Our target is a DUF234 domain-containing protein from an unclassified Syntrophus.

Target sequence: MWIAETFDQFVAAAYEEVCREKCFSLMKEGRMAFTAIGRWWDRNEEADIVALDEEGGTAWFGECKWSRNKVGIDVYEDLVRKAGLVTWRAGVRRDRFILFSRSGFTEAMTARALQDGVLLK

Starting minibinder sequence: RKMTREELIKELLKLAEEYDELEKKLKEKYGGKEYFVLYSPTDGEDPPSKFDPDFDEDFNYMANRLRSLLKRGIEVRRKLAQ

Structure prediction before any mutation:
Amino acid sequence: MWIAETFDQFVAAAYEEVCREKCFSLMKEGRMAFTAIGRWWDRNEEADIVALDEEGGTAWFGECKWSRNKVGIDVYEDLVRKAGLVTWRAGVRRDRFILFSRSGFTEAMTARALQDGVLLK
Amino acid sequence: RKMTREELIKELLKLAEEYDELEKKLKEKYGGKEYFVLYSPTDGEDPPSKFDPDFDEDFNYMANRLRSLLKRGIEVRRKLAQ
């Protein structure tokens, strides 16, 4: 139903804002560095979190999953694909990744995150 | 003073509708190309307009309003959980 769908989308968007607030906490802890944070959009593509470190030349990309399902490798790989579409300092920046999950992460994703240096929250 | 559960639910639904309408307007006006909605971590929570010279004052206003609606929604949901 239109009203139910609108409400669910708002709840998911609010969760994204909570996740961005957690990124500020990570910056205070020295785990992330950025000079700007928000979201990215390119026509039919969206990334929930983009955090740009203009001084260090790093872009962080994140997804915020408000779902009963555990976050798996498919979500991460889709985010990596989207990061390749982002034009800010393309080809010369370093890309870092963070995933937020309501319900946790699959074992495969946890192993992949350790391998790739992905932050899981 | 203290809002009832019913009043909080009504406010949350109103916020959701306002957010949806404003996000649609923003996407309709600016969604034909890549855009960022960015905020500074050091000052207030206004978007830093310096990242894209093609964006204007209306964009910054809408982006700030979208975030304000989300923050109020978070507050309302927290009260509902009490």
């Amino acid at each position: 139903m239109w009203i139910a769908e609108t409400f669910d989308q708002f709840v998911a968007a609010a969760y994204e804002e909570v996740c961005r607030e957690k990124c500020f906490s990570l910056m205070k802890e020295g785990r992330m560095a950025f000079t700007a944070i928000g979201r990215w959009w390119d026509r039919n593509e969206e990334a929930d979190i983009v955090a740009l470190d203009e001084e260090g030349g790093t872009a962080w990309f994140g997804e915020c999953k408000w779902s009963r399902n555990k976050v798996g490798i498919d979500v991460y790989e889709d985010l990596v694909r989207k990061a390749g579409l982002v034009t800010w300092r393309a080809g010369v920046r370093r890309d870092r990744f963070i995933l937020f999950s309501r319900s946790g992460f699959t074992e495969a994703m946890t192993a992949r995150a350790l391998q790739d240096g992905v932050l899981l929250k | 003073r203290k809002m009832t559960r019913e009043e909080l639910i009504k406010e949350l639904l109103k916020l959701a509708e306002e957010y949806d309408e404003l996000e649609k307007k923003l996407k309709e006006k600016y969604g034909g190309k890549e855009y960022f909605v960015l905020y500074s971590p050091t000052d207030g929570e206004d978007p830093p307009s310096k990242f894209d010279p093609d964006f204007d004052e209306d964009f910054n206003y809408m982006a700030n309003r979208l975030r304000s609606l989300l923050k109020r929604g978070i507050e309302v949901r927290r009260k509902l959980a009490q």

Everything we say about binding comes from scoring the interfaces of predicted structures, so shapes and outcomes alike were computed rather than measured.

We began with L13I, A16L, F36E and K50N. The binder's Leu13 touched target Phe7, Ala16 sat against Thr6, Phe7 and Phe10, Phe36 rested on Trp40, Val50 and Val86, and Lys50 grazed Glu54. Our model estimated that this set greatly diminished binding. No reliable complex emerged. Crowding at position 16 or a charge in a greasy site might explain it, but we could not separate them.

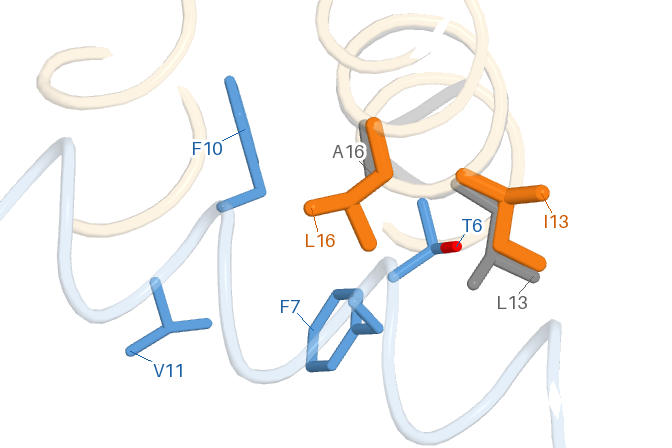
A16L and L13I, laid onto the earlier pose near target Thr6, Phe7, Phe10 and Val11, with old side chains gray, new ones orange and target residues blue. Throughout, dashed lines are the polar contacts of just the one model drawn; only those that persist from model to model count as bonds in the text.

Next came A16F, K33S, E34D and R77E. Besides Ala16, these replaced Lys33, which brushed target residues 41 to 43; Glu34, which hydrogen-bonded to target Trp40 and Thr87; and Arg77, which touched target Val11. With them, the complex was predicted to be far less stable. The pose was again uncertain. Possibly position 16 lacked room, or the shorter aspartate could not reach its partners.

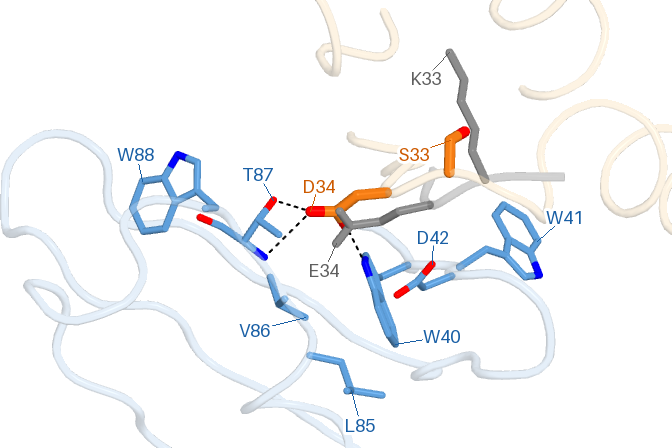
E34D and K33S near target Trp40, Asp42 and Thr87.

We then assessed V37I with D58E. The binder's Val37 made a backbone hydrogen bond with target Arg39, while Asp58 had no lasting contact. This candidate outperformed the starting design in the prediction, and we kept both mutations. Ile37 preserved the bond and Glu58 stayed clear of the target. Isoleucine suits strands and glutamate suits helices, but the contacts did not explain the gain.

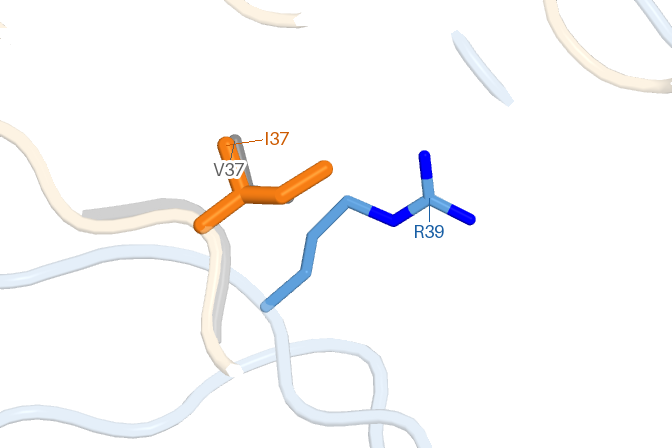
V37I beside target Arg39.

E34L, on its own, replaced the glutamate that bonded to target Trp40 and Thr87 and lay against Asp42. Our model estimated that it sharply diminished binding. Leucine only skimmed target Trp40 and Trp41, and the binder's Tyr19 lost its hydrogen bond to Arg39. Leucine's side chain cannot hydrogen-bond, so this loop probably depended on a polar anchor.

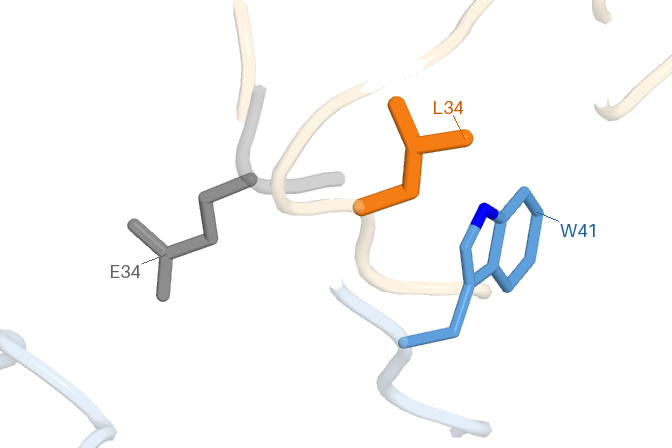
E34L near target Trp41, with the old binder laid onto the new pose.

Another candidate combined D20S, L26F, I37V and N60P. The binder's Asp20 touched target Thr6 and Ile37 paired with Arg39, while Leu26 and Asn60 had no regular partners. The modelled complex became much less stable, with no dependable pose. Proline can disrupt a helix, making N60P a suspect, though an unproven one.

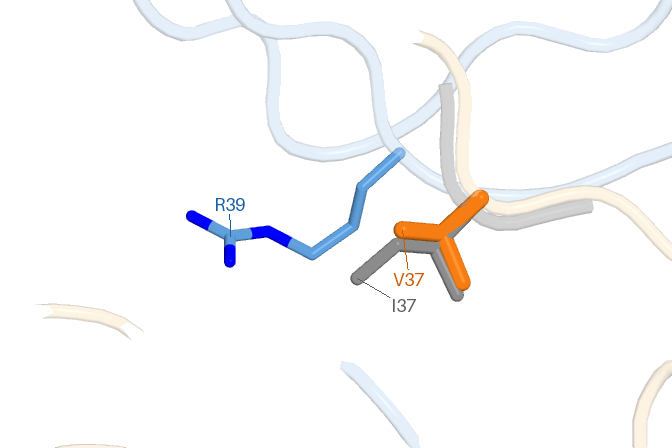
I37V beside target Arg39.

We assessed L70K and R77F together. The binder's Leu70 lay against target Phe10, Ala13, Ala14 and Glu17, and Arg77 now just grazed Val11 and Trp66. The candidate was predicted to perform like the best design so far, which we retained. Lys70 kept Ala13 but approached the target's positive Arg20 and Arg39, and Phe77 found no steady partner. A new salt bridge from binder Arg78 to target Glu21 may have offset the losses.

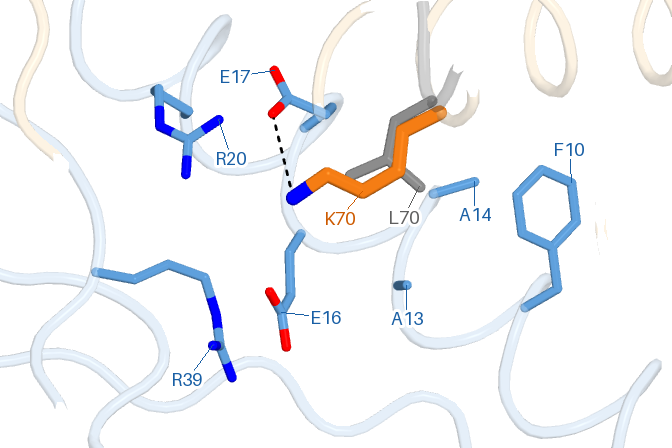
L70K among target Phe10, Ala13, Ala14, Glu17, Arg20 and Arg39.

K71E reversed the charge of a binder lysine that lightly touched target Glu17. Our model estimated that it diminished binding. The new glutamate sat near that same acidic residue, so repulsion was the likely cause.

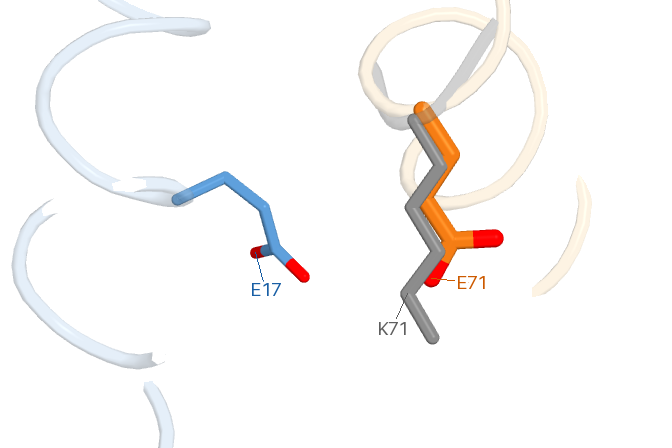
K71E beside target Glu17.

Then came K33L and L38Q. The binder's Lys33 brushed target Trp41, Asp42 and Arg43, and Leu38 nestled against Ala36 and Ile37. With both mutations, the complex was expected to be far less stable. Leu33 made the same faint contacts, but Gln38 lost target Ile37, and the binder's Phe36 slipped off Trp40 and Val86. A polar amide plausibly unsettled this hydrophobic patch, although it was not tested alone.

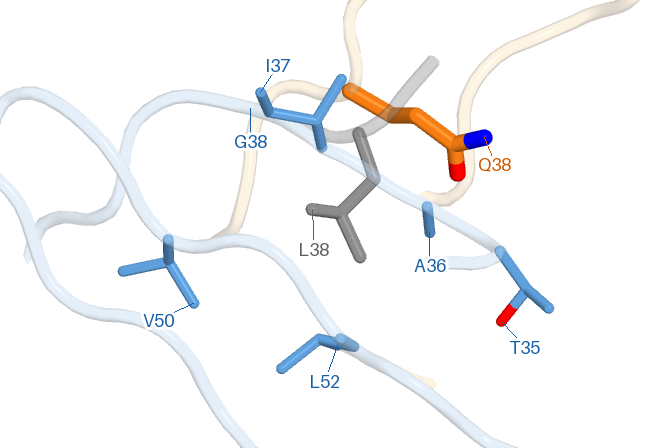
L38Q near target Ala36, Ile37, Val50 and Leu52.

We next assessed R77F alone, again replacing the arginine that grazed target Val11 and Trp66. In the prediction it outperformed the best design so far, and we carried it forward. Phe77 settled against target Phe7, Val11 and Ala14, while the binder's Lys71 and Arg78 formed salt bridges to Glu17 and Glu21, respectively. The ring apparently suited this nonpolar surface, which suggested that L70K had earlier cancelled its benefit.

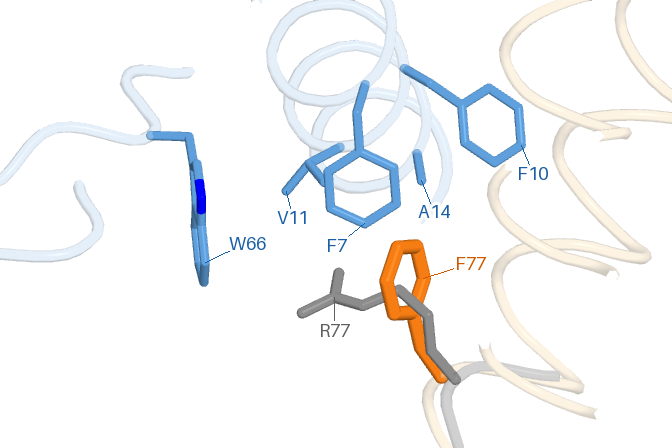
R77F among target Phe7, Phe10, Val11, Ala14 and Trp66.

K50P replaced a binder loop lysine that by now formed a salt bridge with target Glu54. Our model estimated that binding hardly changed, and we left it aside. Proline made no lasting contact, so the bridge was probably worth little.

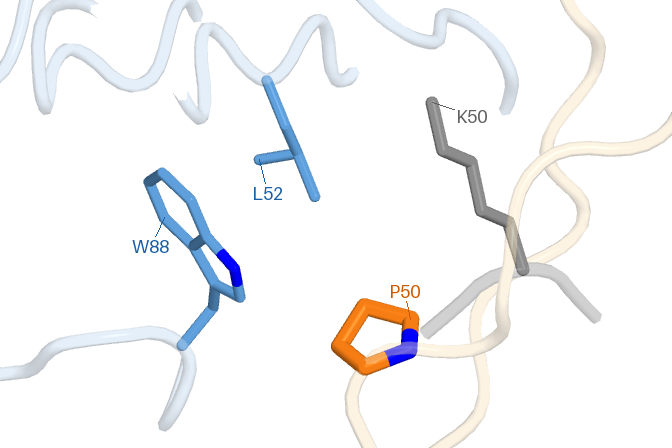
K50P near target Leu52 and Trp88, with the old binder laid onto the new pose.

We then tried E23K, E34Y, L38A and F77W. The binder's Glu23 formed a salt bridge with target Arg39, Glu34 bonded to Trp40 and Thr87, Leu38 covered Ala36 and Ile37, and Phe77 met Phe7, Val11 and Ala14. The complex was predicted to be much less stable. Lys23 faced the like charge of Arg39, Tyr34 lost the hydrogen bonds, Ala38 scarcely reached the target, and Trp77 exchanged Phe7 for Trp66. Any of these could have contributed.

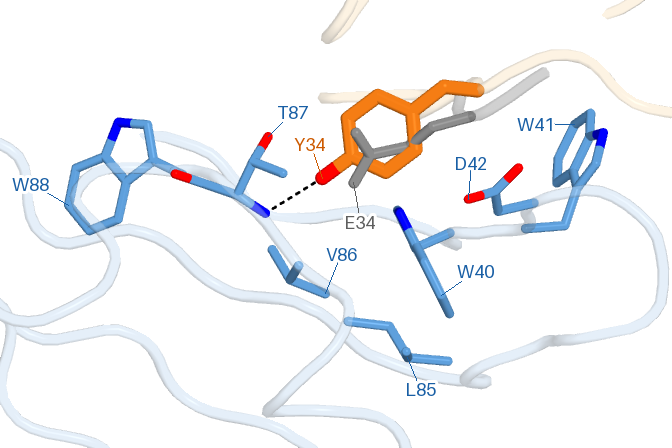
E34Y near target Trp40, Asp42 and Thr87.

We assessed D20S by itself, shortening the binder residue that touched target Thr6. Its computed performance matched the best design so far, and it was not kept. Serine barely reached Thr6, suggesting that this contact mattered little.

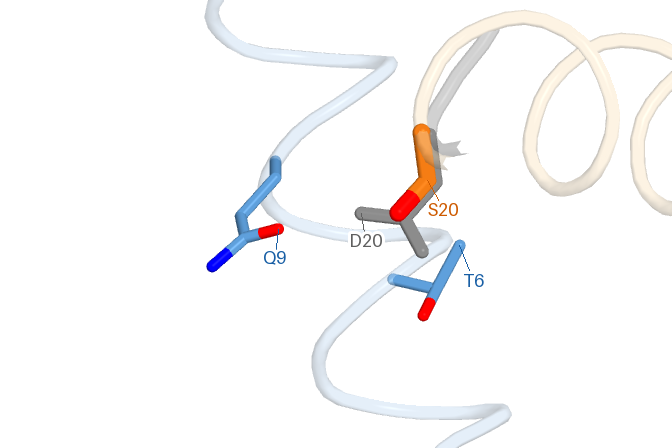
D20S near target Thr6 and Gln9.

Y35R, D46N, P48I and K50P arrived together. The binder's Tyr35 lay against target Trp41 and paired with its backbone, Lys50 bridged to Glu54, and Asp46 and Pro48 had no steady contacts. Our model estimated that the set boosted binding, so we adopted all four. Arg35 kept both interactions with Trp41, and Asn46 remained free. Ile48 reached target Ala36, and Pro50 met Leu52 and Trp88. Elsewhere, binder Glu17 gained target Trp2 and Leu26 gained Trp41. Added hydrophobic contact may have helped, but K50P alone had been neutral, and no single mutation could claim the credit.

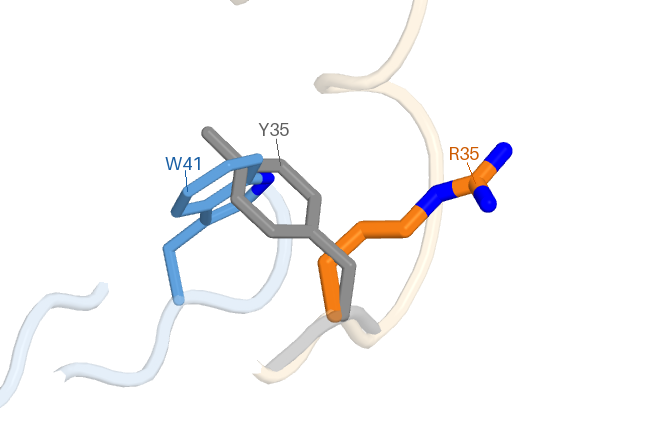
Y35R beside target Trp41.

The next candidate carried E17K, E21I, K71R and G73M. On the binder, Glu17 touched target Trp2, Glu21 had no regular partner, Lys71 bridged to the target's Glu17 and Glu21, and Gly73 grazed Phe10. The modelled complex was far less stable. Lys17 and Ile21 made no lasting contacts, and Arg71 kept only the Glu17 bridge. Met73 reached Phe10, but the binder's Leu15 and Tyr19 lost it, so the added bulk may have displaced the first helix.

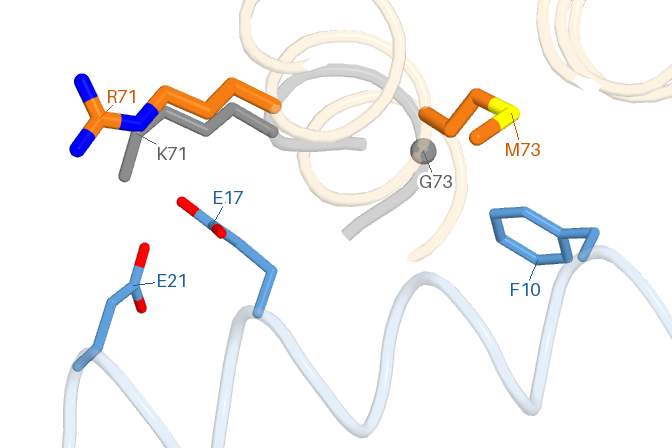
K71R and G73M near target Phe10, Glu17 and Glu21.

We assessed L12I, D20N, G73V and F77W. The binder's Leu12 touched target Phe7, Asp20 touched Thr6, Gly73 grazed Phe10, and Phe77 covered Phe7, Phe10, Val11 and Ala14. The candidate was predicted to fall far below the best design so far. Ile12 kept Phe7 and Asn20 bonded to the Thr6 backbone, but Trp77 lost its hold on the target. Val73 reached Phe10 while the binder's Leu15 lost it, again hinting at crowding.

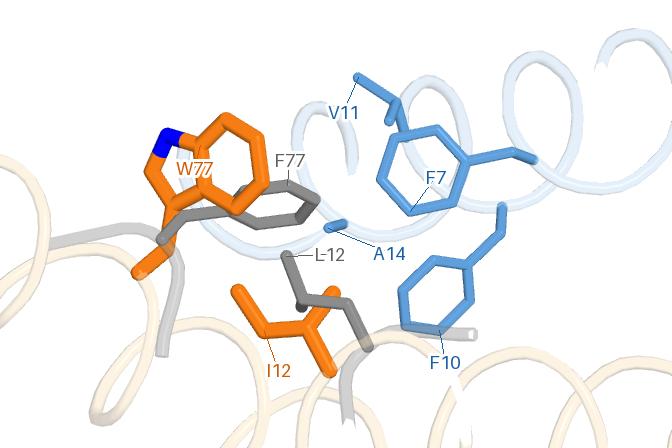
F77W and L12I near target Phe7, Phe10, Val11 and Ala14.

Then came E17A, R35K, L38V and F51L. The binder's Glu17 touched target Trp2, Arg35 paired with Trp41, Leu38 covered residues 36 to 38 and Leu52, and Phe51 met Thr87 and Trp88. Our model estimated essentially unchanged binding, and we kept none of them. Ala17 lost Trp2, Val38 lost Leu52 and Leu51 lost Thr87, while Lys35 held on to Trp41. The binder's Phe36 gained Leu52 and Trp88, perhaps compensating.

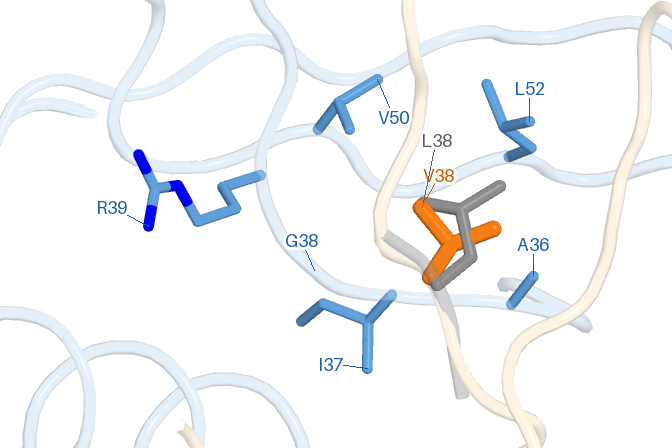
L38V near target Ala36, Ile37, Gly38 and Leu52.

G32S altered a binder loop glycine whose backbone hydrogen-bonded to target Arg43. The complex was expected to be about as stable as before, so the glycine stayed. Serine only brushed Arg43, suggesting that the bond was dispensable.

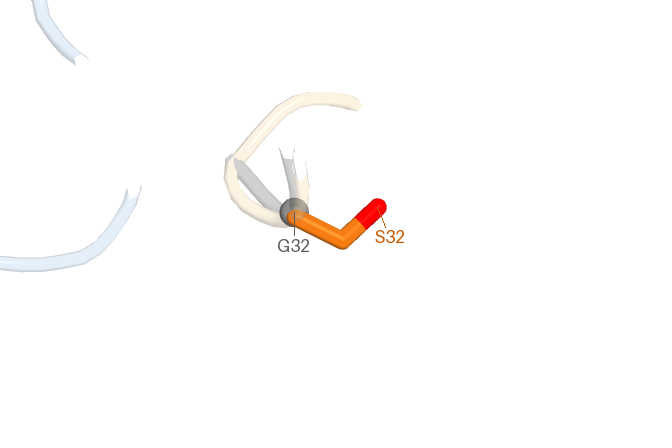
G32S, with no target residue close enough to be drawn.

The best design overall therefore carried Y35R, V37I, D46N, P48I, K50P, D58E and R77F. It was predicted to bind far better than the start, with a confidently modelled interface.

Final sequence: RKMTREELIKELLKLAEEYDELEKKLKEKYGGKERFILYSPTDGENPISPFDPDFDEEFNYMANRLRSLLKRGIEVFRKLAQ

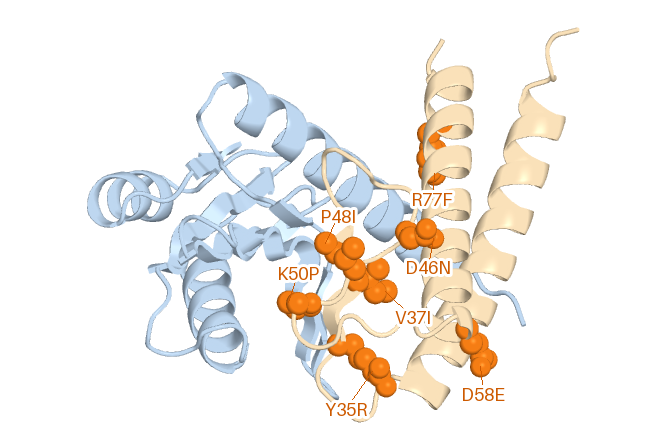
The final complex, with the target pale blue, the binder pale orange and side chains that differ from the start as orange spheres.

So what does this target want? The predictions favored hydrophobic cover for its Phe7, Phe10, Val11 and Ala14, supplied by binder Leu12, Leu13, Leu15, Ala16, Tyr19, Leu70 and especially Phe77. They also favored a strand pairing with target Ile37, Arg39 and Trp41, with nonpolar side chains at binder positions 36 to 38 and Glu34 bonding to target Trp40 and Thr87. The best design added nonpolar loop residues at 48 and 50, and kept complementary charges, with binder Glu23 facing target Arg39 and Lys71 facing target Glu17 and Glu21.

Binder positions 20 and 32 tolerated serine. The clearest things to avoid were leucine at 34 and an acid at 71. Less certainly, because they came with other mutations, the predictions disfavored lysine at 23 or 70, bulk at 16 or 73, tryptophan at 77, and polar side chains at 36 or 38.